The target is a type II toxin-antitoxin system mRNA interferase toxin of the RelE/StbE family, from the Parcubacteria group.

Target sequence: MKVFFHKHFRKRFAKLPSKIKDKFDIQLELFYKNLHDERLNNHELHGKYINHRSINVTGDIRAVYRKTDTVMGSVLFVDIGTHPELYS

Starting nanobody, numbered sequentially along the chain: EVQLVESGGGLVQPGGSLRLSCAASGFNFQRYSYSWVRQAPGKGLEWIGRISLAGYTKYNPSLKSLVTISRDNSKNTLYLQMNSLRAEDTATYYCARTEAPTGAMDYWGQGTTVTVSS

Co-folded model of the target and the binder:
Amino acid sequence: MKVFFHKHFRKRFAKLPSKIKDKFDIQLELFYKNLHDERLNNHELHGKYINHRSINVTGDIRAVYRKTDTVMGSVLFVDIGTHPELYS
Amino acid sequence: EVQLVESGGGLVQPGGSLRLSCAASGFNFQRYSYSWVRQAPGKGLEWIGRISLAGYTKYNPSLKSLVTISRDNSKNTLYLQMNSLRAEDTATYYCARTEAPTGAMDYWGQGTTVTVSS
């Protein structure tokens, strides 16, 4: 499985506190090992983010991704933030 | 078999720049963090910096303005860009695979030597 990051994700991620960046690193490691790990809270999104999924980073911070149409089921992280920031 | 191989070392003049490479094989490169570490002759190990799975970097504060770490997951390669080199940057440079978030280094390369001399 390959993981890619959209420009928008990278821009928002760069502005996050280092502690939150470290938390995402932990969650990304879990994602690589088993994307169904319950600590991820990996689930489908609807509406604005139809065909996207969310994983938890902290209690407040979520990362949003989608599958790409590439061979091997690659994923693209498109956004990261709190619920209000993602659904504004 | 896990392998990390540094390259790009050599003789360089003061004020010059150099990019080191660390080629990885035998494991899934993108699943790990990586560190660069150096050892000057007769000195202990000095940590240069680290790059995370997501590409987030941390640097030794004393070297932060002189170095840049990057990774190319499509080429299984880690890079160290060094600028404004000084005689004190003469060292053997190692790349190491690290576990997030602890920074523990479980596999090391054999090193590449950089000599900064006029």
């Amino acid at each position: 499985m390959k993981v890619f990051f959209h420009k928008h994700f990278r821009k928002r991620f760069a502005k996050l506190p280092s502690k939150i960046k470290d938390k995402f690193d932990i969650q990304l490691e879990l994602f690589y090992k088993n994307l169904h790990d319950e600590r991820l809270n990996n689930h489908e999104l609807h509406g604005k983010y139809i065909n996207h999924r969310s994983i938890n980073v902290t209690g407040d911070i979520r990362a949003v991704y989608r599958k790409t149409d590439t061979v091997m089921g690659s994923v693209l992280f498109v956004d990261i933030g709190t619920h209000p920031e993602l659904y504004s | 078999e896990v392998q990390l191989v540094e390259s790009g070392g050599g003789l360089v003049q003061p004020g010059g720049s150099l990019r080191l490479s660390c080629a990885a094989s035998g494991f899934n490169f993108q699943r790990y963090s990586y560190s660069w570490v150096r050892q000057a002759p007769g000195k202990g190990l000095e940590w240069i910096g680290r790059i995370s799975l997501a590409g987030y970097t941390k640097y030794n504060p004393s070297l932060k303005s002189l170095v840049t770490i990057s990774r190319d997951n499509s080429k299984n390669t880690l890079y160290l860009q060094m600028n404004s080199l000084r005689a004190e940057d003469t060292a053997t440079y190692y790349c190491a695979r690290t576990e997030a978030p602890t920074g523990a280094m479980d596999y090391w390369g054999q090193g590449t030597t950089v000599t900064v001399s006029s």

Nothing here is measured in an assay; all structures and effects on binding are a model's predictions.

## Mutant 1: Y56->I and E99->M

This variant has lower predicted affinity than the baseline, which is the starting nanobody. The swaps remove a ring from CDR2 and a charge from CDR3, but neither design docks reliably, so contacts cannot explain the drop.

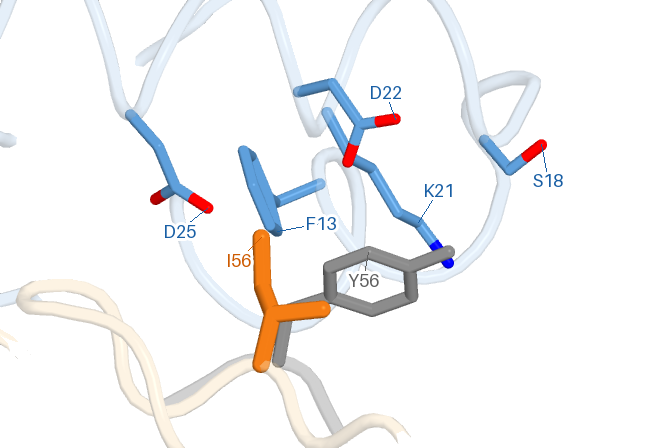
Y56->I near target F13, K21 and D22, with the old side chain gray, the new one orange and target residues blue. Throughout, dashed lines are the polar contacts of just the one model drawn; only those that persist from model to model count as bonds in the text.

## Mutant 2: Q30->M

The modelled interaction between the target and the Q30->M variant is essentially unaffected. This CDR1 swap trades an amide for a nonpolar chain of similar length. The pose remains uncertain, and the baseline keeps glutamine.

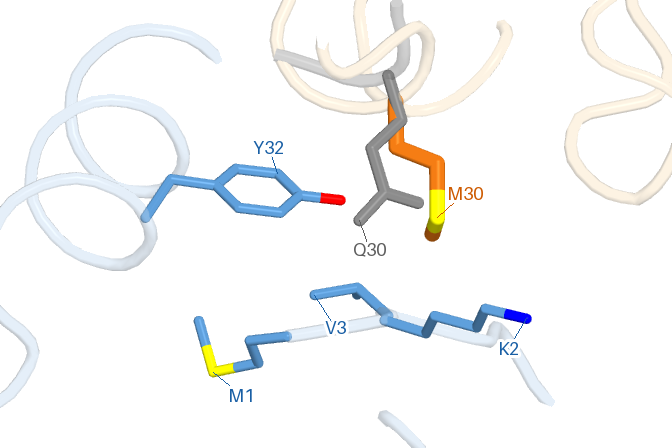
Q30->M beside target M1, K2, V3 and Y32.

## Mutant 3: Y56->P

Taken on its own, Y56->P appears to disfavor binding in the model. Proline both removes the aromatic ring and constrains the CDR2 backbone; without a dependable pose, either could be responsible.

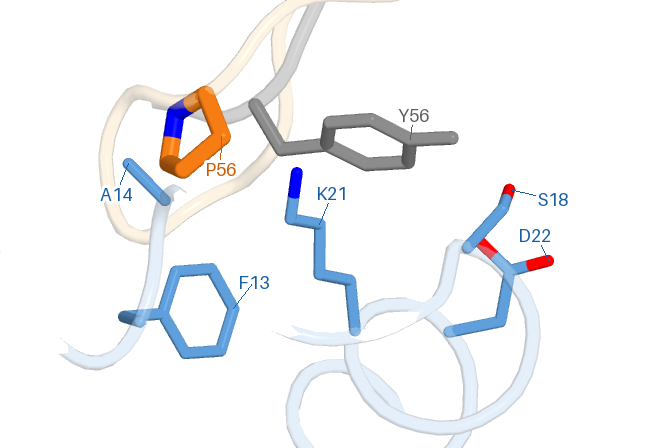
Y56->P near target F13, S18, K21 and D22.

## Mutant 4: A54->E

Variant A54->E has lower computed affinity than the baseline. A small methyl group in CDR2 becomes a longer, charged chain, though there are no trustworthy contacts to show why that hurts.

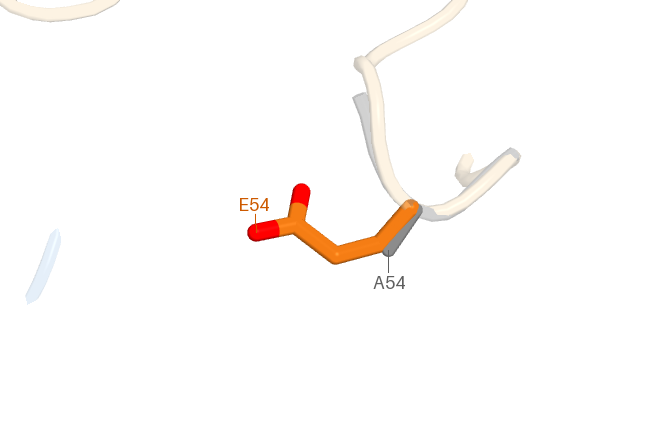
A54->E with the old binder overlaid on the new pose, and no target residue close enough to draw.

## Mutant 5: Q30->I

The predicted interaction suffers with Q30->I. Since methionine is tolerated here, isoleucine's branching may matter more than its hydrophobicity, but the binding geometry is still unresolved.

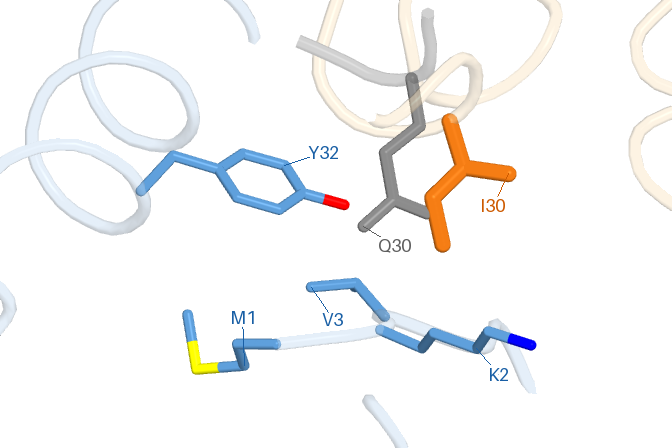
Q30->I beside target M1, K2, V3 and Y32.

## Mutant 6: S52->N and Y56->W

Taken together, these swaps are predicted to disfavor binding. Both enlarge CDR2 side chains. No reliable pose emerges, and their effects cannot be separated.

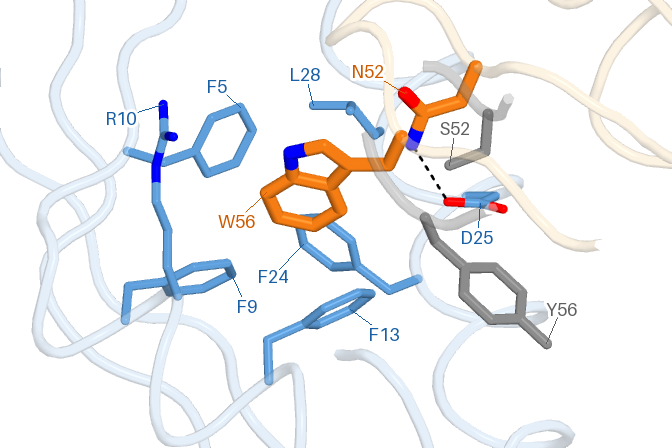
Y56->W and S52->N near target residues including F13, F24 and D25.

## Mutant 7: S33->F and Y56->D

This variant's expected affinity is lower than the baseline's. CDR1 gains a ring while CDR2 trades one for a charge, again with no settled interface to interpret.

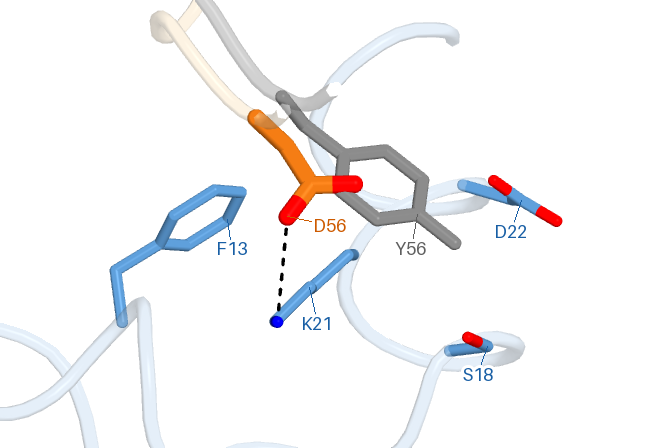
Y56->D near target F13, S18, K21 and D22.

## Mutant 8: S52->G

The modelled interaction benefits from S52->G, and this mutant becomes the baseline. The nanobody now adopts a well-defined pose, with G52 just grazing target D25. Glycine offers little contact itself, so it probably helps by making room or by letting CDR2 bend to fit the target's helix.

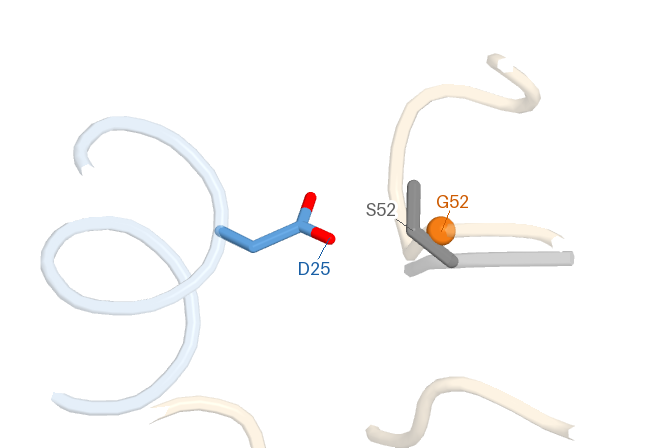
S52->G beside target D25.

## Mutant 9: K58->R and A100->K

As a pair, these swaps appear to disfavor binding in the model. In the baseline, binder K58 forms a salt bridge with target D22. A100 in CDR3 nestles against target D25, I26 and E29, with a backbone hydrogen bond to E29.

The mutant loses its defined pose. Lysine may be too long for alanine's niche despite the acidic surroundings, although the arginine could also contribute.

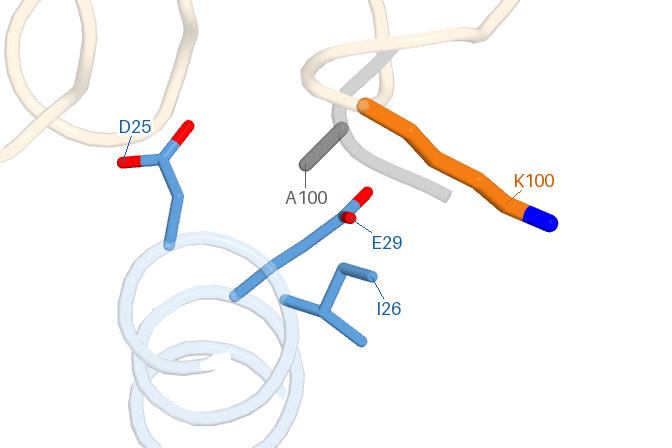
A100->K beside target D25, I26 and E29.

## Mutant 10: R31->L

Variant R31->L has lower predicted affinity than the baseline. R31 in CDR1 lies against target Y32, and with leucine the placement becomes uncertain. Arginine's reach and flat, charged tip may suit that aromatic ring better than a short, branched chain does.

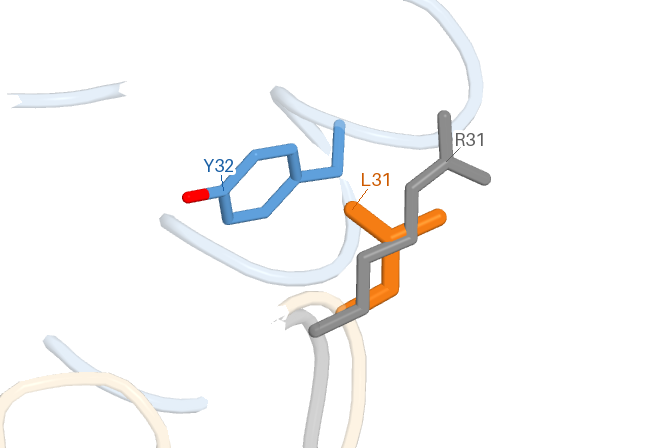
R31->L beside target Y32.

## Mutant 11: R50->G and G52->K

The computed interaction suffers with these two CDR2 swaps, and no clear pose survives. One removes the arginine that pairs with target D22; the other puts a long chain where glycine skims target D25. Lost charge pairing, crowding or both could explain it.

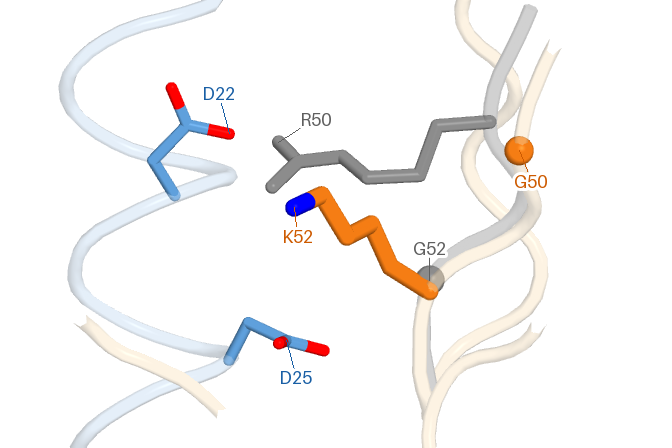
G52->K and R50->G near target D22 and D25.

## Mutant 12: Q30->E and E99->L

Taken together, these swaps are predicted to favor binding, and both join the baseline. Binder Q30 hydrogen-bonds to the backbone of target M1 and rests on Y32, whereas E30 only brushes M1, K2 and Y32. Binder position 99 makes slight contact with target E29 before and after.

The gain may therefore be electrostatic: one acid arrives near a lysine, and another leaves the neighborhood of a glutamate. Neither swap can be credited alone.

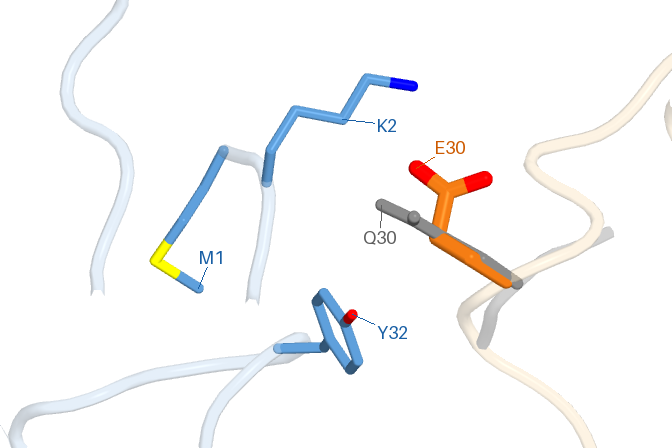
Q30->E beside target M1, K2 and Y32.

## Mutant 13: L53->V and K58->Y

This variant has far lower predicted affinity than the baseline. L53 in CDR2 spans target D25, L28, E29 and Y32 and makes a backbone hydrogen bond to D25, while binder K58 pairs with target D22. Valine has less reach and tyrosine has no positive charge, so two anchors plausibly weaken at once. The mutant no longer docks reliably.

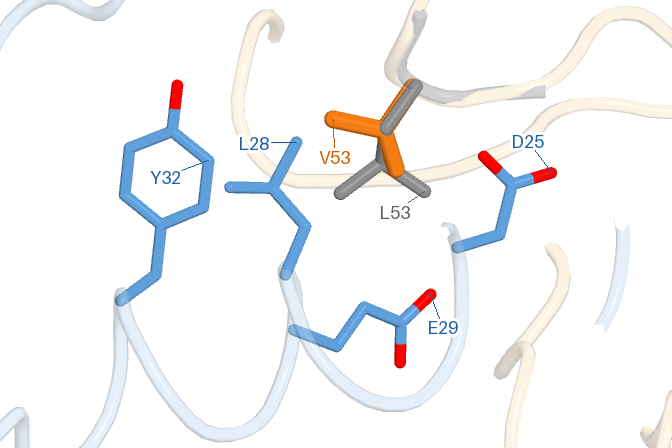
L53->V beside target D25, L28, E29 and Y32.

## Mutant 14: R31->Y and Y56->D

The modelled interaction suffers greatly with this pair. In the baseline, R31 leans on target Y32, and Y56 covers target F13, K21 and D22; the mutant has no dependable pose. Aspartate would sacrifice aromatic packing and bring a negative charge toward D22, though the swap at binder position 31 may share the blame.

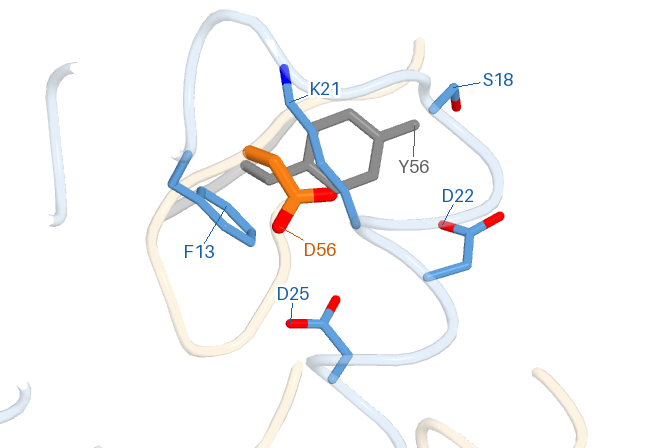
Y56->D near target F13, K21, D22 and D25.

## Mutant 15: G52->Y

Taken on its own, G52->Y appears to disfavor binding in the model. Tyrosine presses against target D25, which glycine only skims, and binder A54 gains a backbone hydrogen bond to D25. Meanwhile, binder R50 loses its salt bridge to target D22. The ring may force a less favorable loop arrangement that the added contacts do not repay.

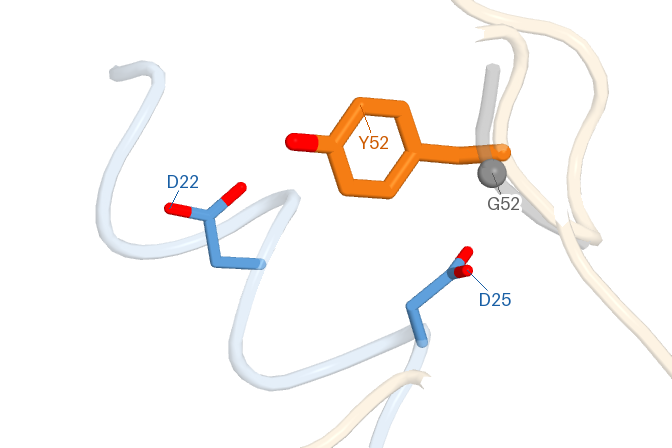
G52->Y beside target D22 and D25.

## Mutant 16: A54->R

Variant A54->R has much lower computed affinity than the baseline. A54 tucks against target F5, F13 and F24 and makes a backbone hydrogen bond to target R10. With arginine, the pose becomes unreliable. Since glutamate also fares poorly here, this aromatic cluster seems to prefer a small nonpolar group to a long chain of either charge.

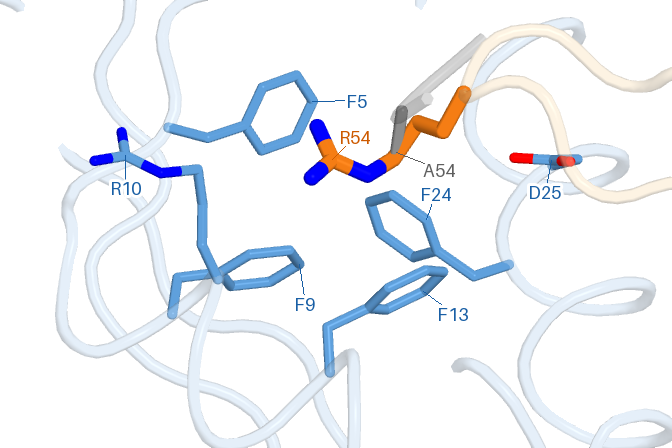
A54->R near target F5, R10, F13 and F24.

## Mutant 17: R31->M and L99->D

The predicted interaction suffers severely with these swaps. M31 still rests on target Y32, but D99 places a negative charge close to target E29, where leucine is uncharged. Neighboring binder A100 also loses its packing against target I26 and E29. Repulsion that displaces CDR3 is a likely explanation, although methionine's effect is not isolated.

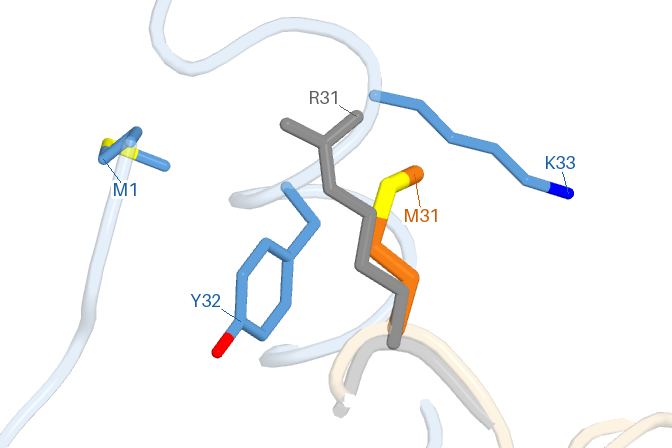
R31->M beside target M1, Y32 and K33.

## Mutant 18: E30->D and L99->I

Together, these swaps are expected to disfavor binding. D30 turns a light contact with target K2 into a salt bridge, and I99 grazes target E29 as leucine does, but binder A100 no longer sits against target D25. Even conservative swaps may shift the fit enough to outweigh a new charge pair.

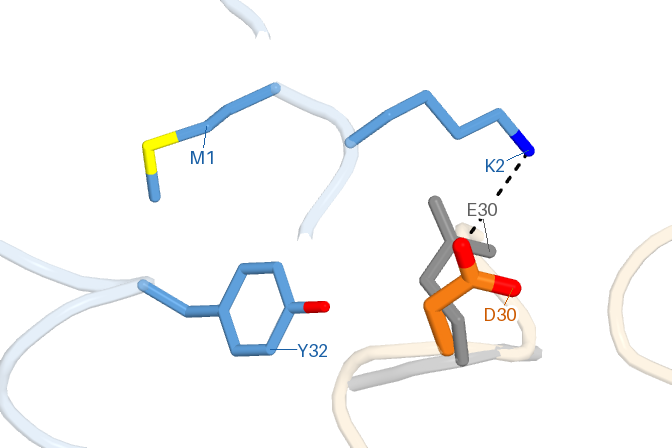
E30->D beside target M1, K2 and Y32.

## Mutant 19: S33->A and P101->I

This variant has higher predicted affinity than the baseline, and both swaps are kept. P101 in CDR3 only brushes target I26 and E29, whereas I101 packs against E29 and L30 and makes a backbone hydrogen bond to E29. Unlike proline, isoleucine has a backbone NH to donate, which may help.

In CDR1, A33 gives up serine's faint contact with target D25. Binder A54 gains a backbone hydrogen bond to D25, and binder R50 loses its salt bridge to target D22. The credit belongs to the pair.

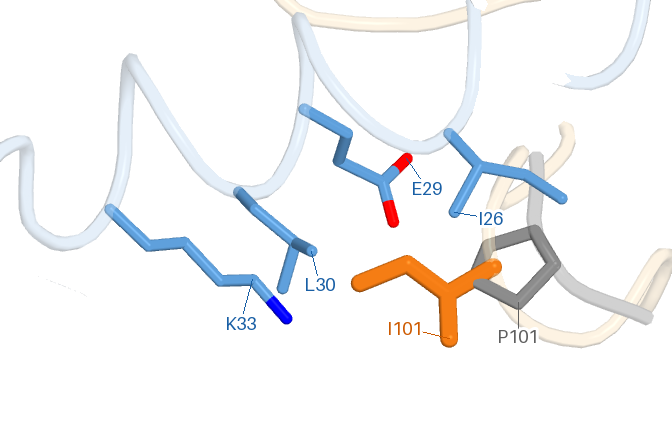
P101->I beside target I26, E29, L30 and K33.

## What this target wants

The best design is mutant 19, which carries Q30->E, S33->A, S52->G, E99->L and P101->I. It has a well-defined modelled interface and is predicted to bind far better than the starting nanobody.

Final sequence: EVQLVESGGGLVQPGGSLRLSCAASGFNFERYAYSWVRQAPGKGLEWIGRIGLAGYTKYNPSLKSLVTISRDNSKNTLYLQMNSLRAEDTATYYCARTLAITGAMDYWGQGTTVTVSS

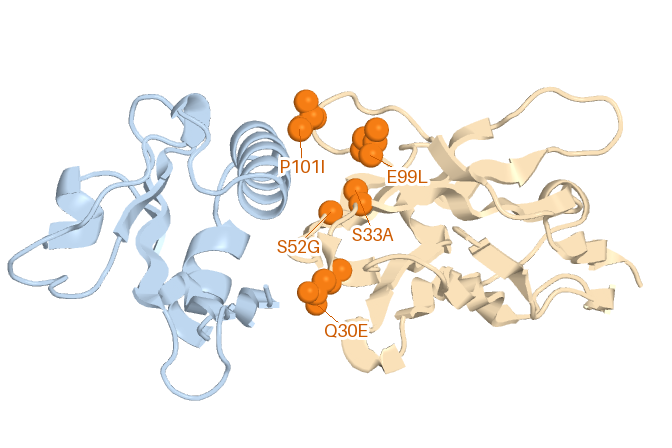
The whole final complex, with the target pale blue, the binder pale orange and side chains that differ from the start as orange spheres.

The predictions favor a binder whose CDR2 fits closely against the target's helices. That means glycine at 52, leucine at 53 reaching target L28 and Y32, a small alanine at 54 against target F5, F13 and F24, and tyrosine at 56 over target F13 and K21. In CDR3, they favor uncharged L99, compact A100 and hydrophobic I101, although these positions are only tested in paired swaps. The target's central acids are met by backbone hydrogen bonds, D25 from binder positions 53 and 54, and E29 from 100 and 101.

Charged side chains complete the modelled interface: binder E30 pairs with target K2, binder K58 pairs with target D22, and binder R31 lies on target Y32 while hydrogen-bonding to the M1 backbone. The salt bridge from binder R50 appears dispensable. The predictions argue against bulk at 52, long charged chains at 54, replacing R31 or Y56, and an acid at 99 beside target E29.